Sequence variation in a minibinder against a bacterial toxin-antitoxin protein

The target was a bacterial cytotoxic translational repressor of a toxin-antitoxin stability system.

Target sequence: MSKRDITFTKQAAKTLLKMPANSARTIRGKIDQLATDPASLANNVTELKGSDYSRLRVGDWRVIFTIDLVVLAIIEIGPRGGVYD

Starting minibinder sequence: NEEDVKITNDEAEFYADIILYVFTLDSEEKKRKFKQIAKDALFLYFEEDRSIEHMKRVARKALEELGISEDDIENVLEILQFAVEQVIKDKLQ

The two are predicted to dock like this:
Amino acid sequence: MSKRDITFTKQAAKTLLKMPANSARTIRGKIDQLATDPASLANNVTELKGSDYSRLRVGDWRVIFTIDLVVLAIIEIGPRGGVYD
Amino acid sequence: NEEDVKITNDEAEFYADIILYVFTLDSEEKKRKFKQIAKDALFLYFEEDRSIEHMKRVARKALEELGISEDDIENVLEILQFAVEQVIKDKLQ
């Protein structure tokens, strides 16, 4: 089964580069899962009202993304407790 | 000491994978070539000379030969410099 193409904004990529390696690996794993089977993560996904954006919870991190049948676009990654909650 | 900081192959691979997310390549062959260019650039900095400008110059030429757009090249070069700075910061702690 095809996996969606994954893209990151430059800022989301920089955030991954700055975080602890174990956290980054965990987030990348969840993003791969999201690209393949978003329904499997439904309990951790919240659609953001009034936009095409959704938020994925990964431990202490939040991932803002858009998704269609072809592309998963990672817009921002941030810690919980900021604007991403 | 900053001059003693090295990068491992696993670290170079990690950074190359992250940079690859920033733009789209249309074949697995191009993705593999890109990853090698990014890794070679990082090893150039840490193993040969410590010149950000030299690293960027070599990487730019290779990315142009791969057909990467000017806008994408600039993004890649910016992130490569950021990755160098992050490796140094992490290992001096």

All structures and changes in binding described here were predicted by a computational model, and none was observed experimentally.

The first mutant carried V22P in helix 1 of the binder, where valine had only grazed target F8 and A13. The predicted outcome was a loss of binding relative to the starting design, which remained the reference, meaning the best design so far and the parent of the next mutant. Proline packed more closely against both residues, but neighbouring binder Y21 lost its contact with target I6. Proline lacks a backbone amide hydrogen and may have distorted this end of the helix.

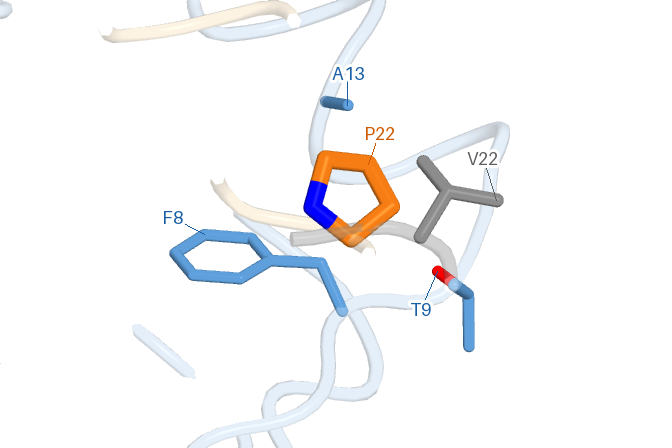
V22P beside target F8, T9 and A13, with the old side chain in gray, the new one in orange and target residues in blue. In every panel, a dashed line is a polar contact in that particular model; only those that persist from model to model count as bonds in the text.

F82Y added a hydroxyl to a helix 4 ring that lay against target K14, L17 and K18. This form was predicted to perform far worse than the reference and was set aside. The model could not place it reliably on the target, so its contacts offered no explanation, although the site may have lacked room for a longer aromatic group.

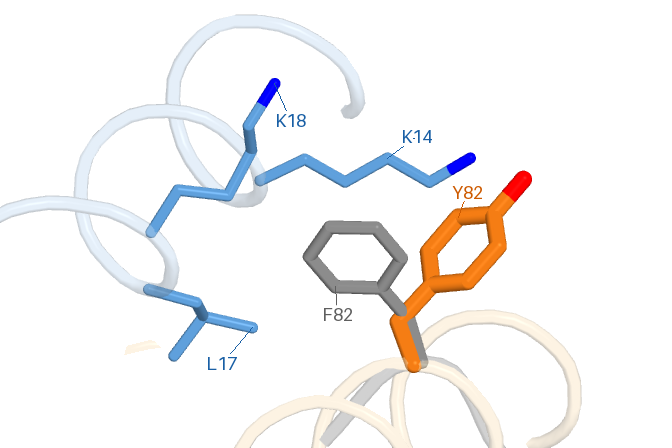
F82Y laid onto the pose of the reference, with target K14, L17 and K18.

T24N altered a loop residue of the binder that brushed target T7. The binder ended up with weaker predicted binding, and threonine was kept. Asparagine made no consistent contact, and although binder E11 gained a salt bridge to target R25, binder N75 and E78 lost their hydrogen bond and salt bridge to target K10. The cost may therefore have arisen indirectly, through a shift in how helix 4 met the target.

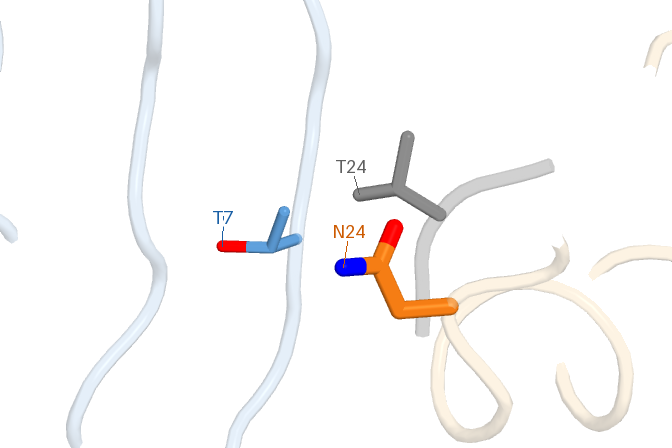
T24N shown with target T7.

F82D put a short, acidic side chain in place of the ring resting on target K14, L17 and K18. The variant was predicted to bind about as well as the reference and was not adopted. Aspartate formed a salt bridge with target K14, and binder F14 gained contact with target R28. Charge pairing on this lysine-rich surface plausibly made up for the lost packing.

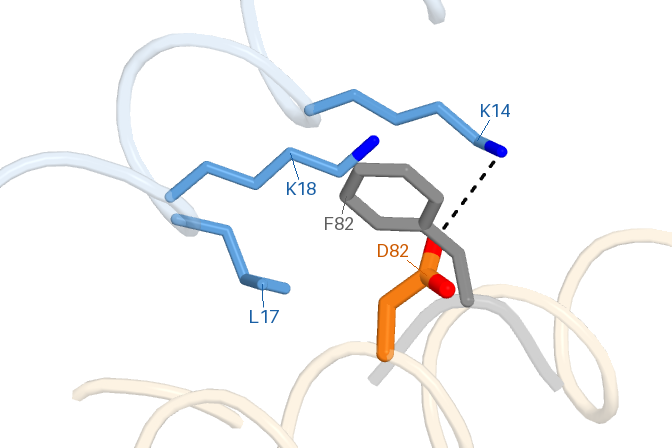
F82D shown with target K14, L17 and K18.

F82W placed a larger, fused ring at the same site, where phenylalanine met target K14, L17 and K18. The computed consequence for complex formation was a large loss, and the reference stood. No dependable bound structure emerged. Taken with the tyrosine and aspartate mutants, this suggested that position 82 tolerated a smaller side chain more readily than a bulkier one.

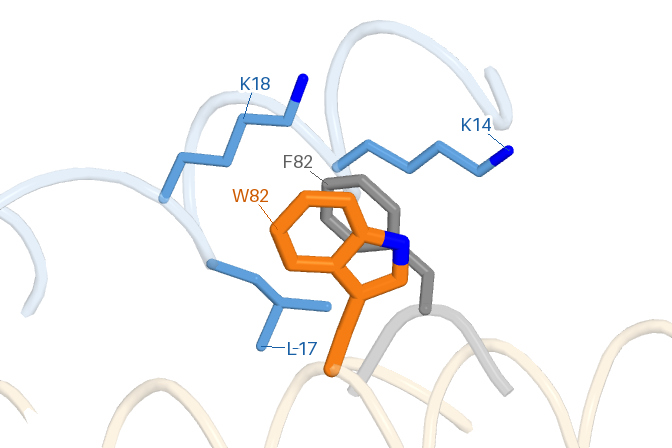
F82W shown with target K14, L17 and K18.

Y21K replaced a helix 1 tyrosine that packed against target I6 and F8 and shared a backbone hydrogen bond with the latter. The outcome was a large gain in predicted binding, and this mutant became the reference. Lysine preserved all of these contacts with the target strand, so they did not require a ring. Elsewhere, binder D10 gained a salt bridge to target R25 and binder F14 gained packing on target R25 and R28, while helix 4 lost some packing. A better seating of helix 1 may have been responsible. The local contacts alone did not explain the gain, since the lysine lay near the like charge of target R28.

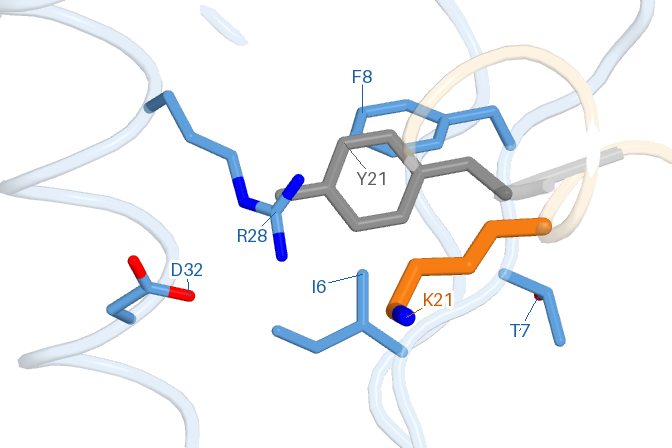
Y21K shown with target I6, T7, F8, R28 and D32.

V22Y enlarged a helix 1 residue that, in the new reference, rested against target K10. The tyrosine form performed far worse in the prediction and was discarded. Its position on the target was uncertain, so crowding by the ring was a plausible cause that the contacts could not confirm.

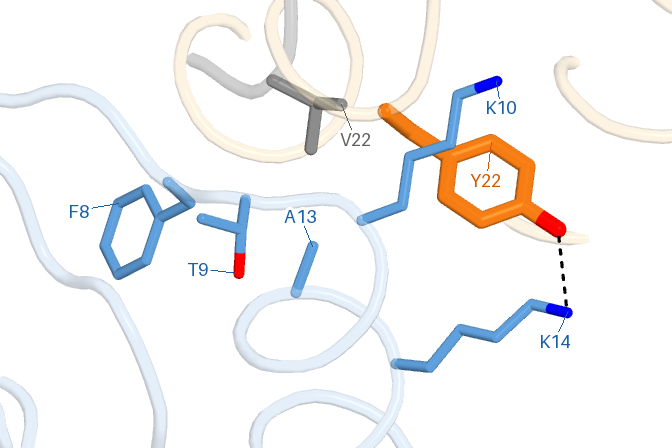
V22Y shown with target F8, T9, K10, A13 and K14.

E78Q removed the charge from a helix 4 glutamate that formed a salt bridge with target K14. The binder was left with much weaker computed binding, and glutamate was retained. Glutamine found no stable partner, and the bridge between binder D10 and target R25 also disappeared. Because the two side chains are similar in size, the negative charge was probably what mattered.

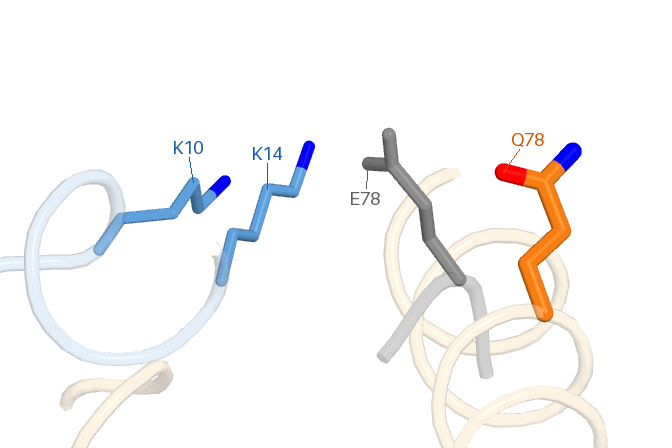
E78Q shown with target K10 and K14.

D17E lengthened the helix 1 aspartate that paired with target R28. This variant was predicted to bind far worse and was not kept. The salt bridge itself survived, but binder D10 lost its bridge to target R25, binder V22 left target K10, and binder D90 lost a hydrogen bond to the backbone of target A21. Accommodating an extra methylene within the ion pair may have displaced the binder enough to disturb distant contacts.

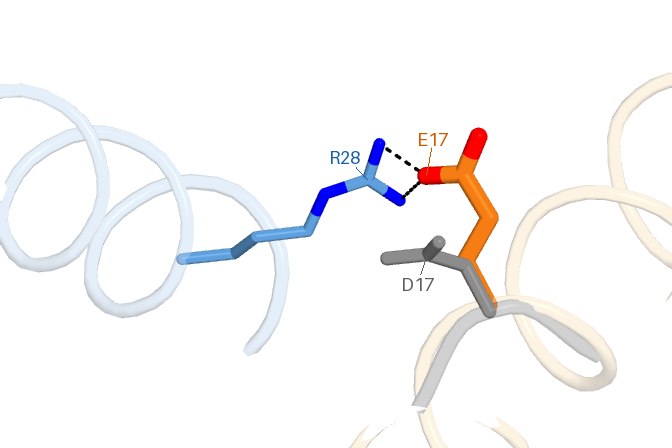
D17E shown with target R28.

F14Y added a hydroxyl to the helix 1 ring that covered target A24, R25 and R28. The modelled effect on complex formation was a loss, so the reference was unchanged. Tyrosine only skimmed target L16, A24 and R28, and binder D10 and D90 lost their contacts with target R25 and A21, respectively, despite some added packing along helix 4. The polar tip seemed poorly suited to a surface formed by alanine and the aliphatic stems of arginines.

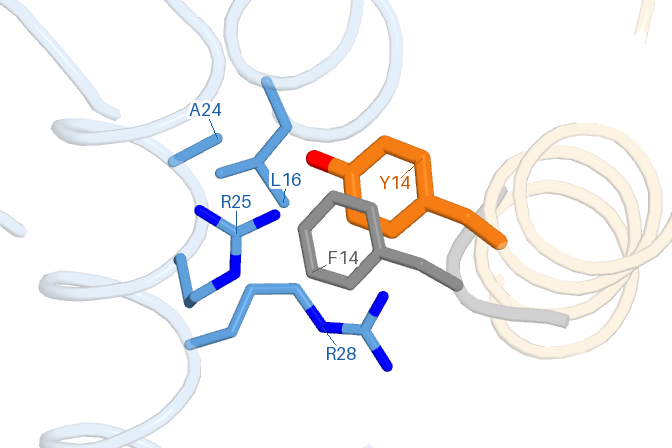
F14Y shown with target L16, A24, R25 and R28.

D17K reversed the charge of the helix 1 residue bridged to target R28. The predicted outcome was a large loss of binding, and the mutation was dropped. The model gave no trustworthy arrangement of the complex, but replacing an attraction to arginine with a repulsion was the likely cause. Together with D17E, this implied that both charge and reach mattered here.

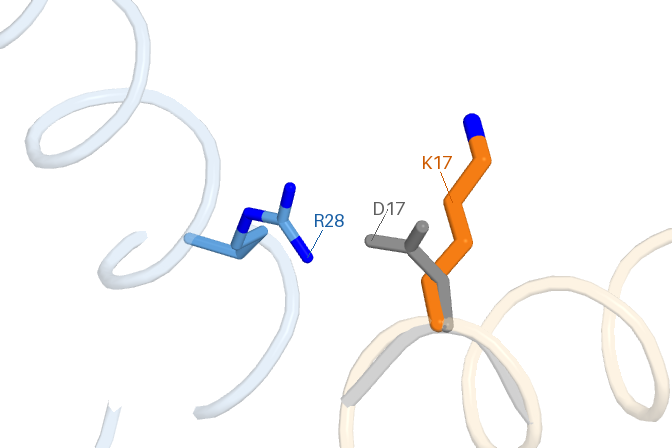
D17K laid onto the pose of the reference, with target R28.

A83M extended a helix 4 alanine that had scarcely reached target L17. The methionine form was predicted to perform worse than the reference and was not carried forward. It did pack on target L17, as binder F82 now did too, but binder D90 lost its packing on target A21. The contacts did not clearly explain the result, and added packing evidently did not guarantee a better design.

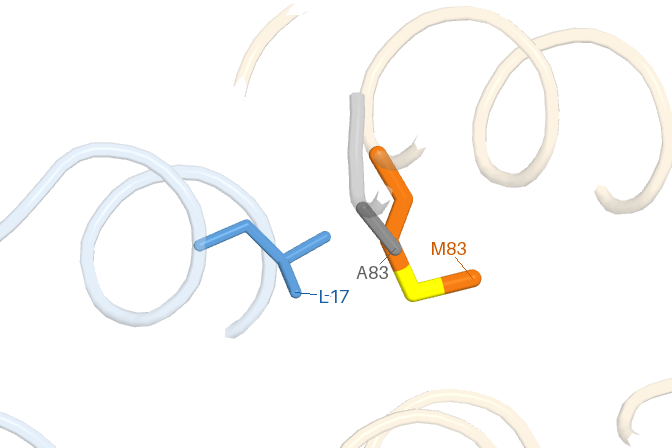
A83M shown with target L17.

V22W introduced an indole where the helix 1 valine touched target K10. The binder ended up binding far worse in the model, and the reference was retained. As with tyrosine, no reliable complex was obtained, which strengthened the inference that a large ring did not fit at this position.

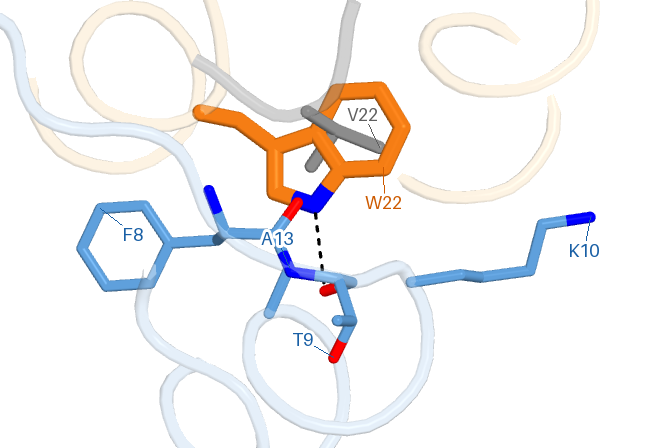
V22W shown with target F8, T9, K10 and A13.

V22A shortened the same valine, trimming the side chain that lay against target K10. The variant was predicted to bind better and became the reference, now carrying Y21K+V22A. Alanine made only light contact with target F8, T9, K10 and A13, while binder F23 gained packing on target K10 and binder N75 gained a hydrogen bond to target K14. A small, helix-favouring residue probably let its neighbours settle against the target without the backbone constraint of proline.

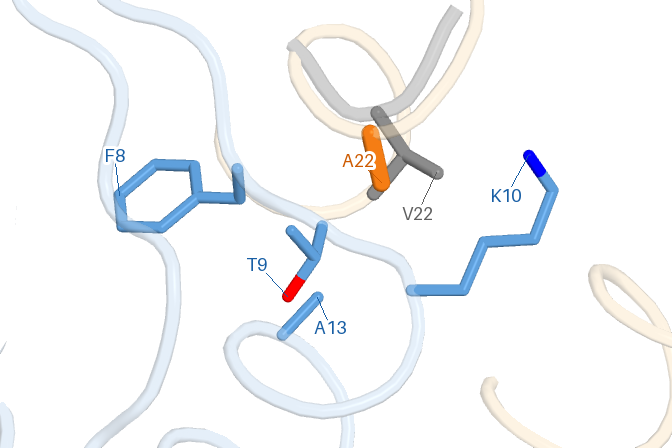
V22A shown with target F8, T9, K10 and A13.

F14Y was then made in this background, where the phenylalanine still lay across target A24, R25 and R28. The predicted consequence was a large loss of binding, and phenylalanine stayed. Tyrosine packed on and hydrogen-bonded to target R28 but no longer covered target A24 and R25. The salt bridge from binder D10 to target R25 was lost again, along with packing by binder I19 and Q86. The new hydrogen bond apparently could not repay the loss of these broader contacts.

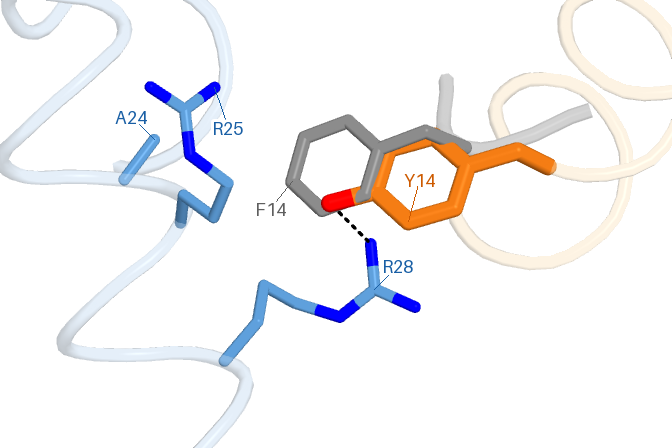
F14Y shown with target A24, R25 and R28.

I79M exchanged a branched helix 4 residue, which packed against target K14 and L17, for a longer and more flexible one. The outcome was a gain in computed binding, and Y21K+V22A+I79M became the reference. Methionine kept both contacts and also reached target K10, while binder A22 gained packing on that lysine and binder K21 on target R28. Its unbranched chain may have fitted more easily between the target's leucine and lysine stems.

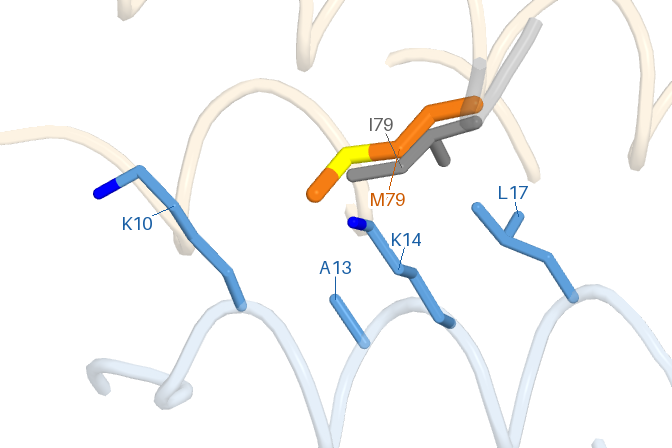
I79M shown with target K10, A13, K14 and L17.

M79L replaced the methionine that now spanned target K10, K14 and L17. The leucine form performed on a par with the reference in the prediction, and methionine was kept. Leucine packed on target A13, K14 and L17, and binder A83 and Q86 gained contact with target L17, whereas binder N75 and E78 lost their polar interactions with target K14. Added packing seemed to offset these losses. Both leucine and methionine lack the beta branch of isoleucine, which may have suited this helical site.

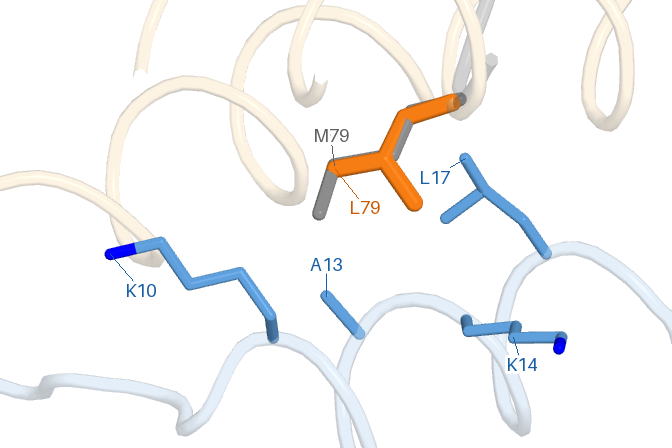
M79L shown with target K10, A13, K14 and L17.

I19V shortened a helix 1 isoleucine that rested on target L17. The binder was predicted to bind about as well as before, and the reference was unchanged. Valine made only marginal contact with that leucine, suggesting that close packing from position 19 added little when other binder residues already surrounded it.

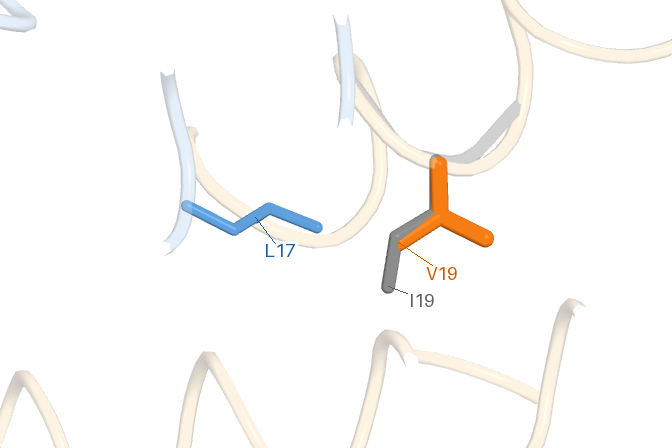
I19V shown with target L17.

The highest-ranked design in the series was Y21K+V22A+I79M, which was predicted to bind far better than the starting design and had a confidently modelled interface.

Final minibinder sequence: NEEDVKITNDEAEFYADIILKAFTLDSEEKKRKFKQIAKDALFLYFEEDRSIEHMKRVARKALEELGISEDDIENVLEMLQFAVEQVIKDKLQ

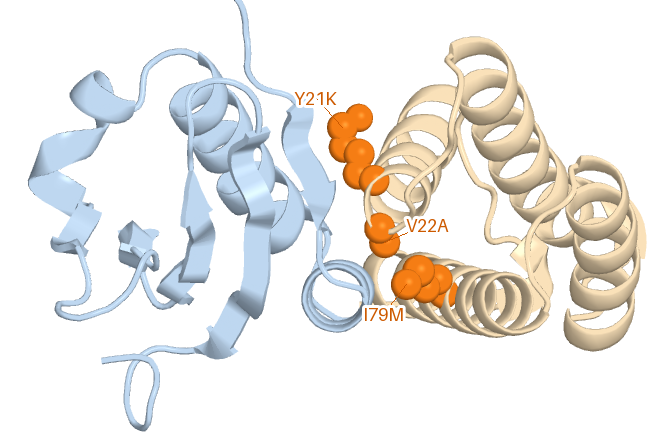
The whole final complex, with the target in pale blue, the binder in pale orange and the side chains changed by Y21K+V22A+I79M as orange spheres.

Overall, the predictions favoured a binder that laid helices 1 and 4 over a nonpolar patch and met the surrounding basic residues with acidic ones. Binder Y15, I18, I19 and M79 gathered around target L17, with I18 also reaching target F8, A13 and L16. Methionine or leucine was preferred to isoleucine at position 79, while position 19 accepted valine. Position 14 favoured phenylalanine against target A24, R25 and R28. Beside the target strand, lysine was preferred to tyrosine at position 21, with the backbone hydrogen bond to target F8 intact, and alanine did best at position 22.

Among the binder's charged positions, the model favoured aspartate at 17 for target R28 and glutamate at 78 for target K14. Binder D10 and D72 also paired with target R25 and K10, respectively, although neither was varied. Position 82 accepted either phenylalanine for packing or aspartate for charge pairing. The predictions argued against tyrosine or tryptophan at 22 and 82, proline at 22, tyrosine at 14, asparagine at 24 and methionine at 83, and against neutralising the acid at 78 or changing the length or sign of the one at 17.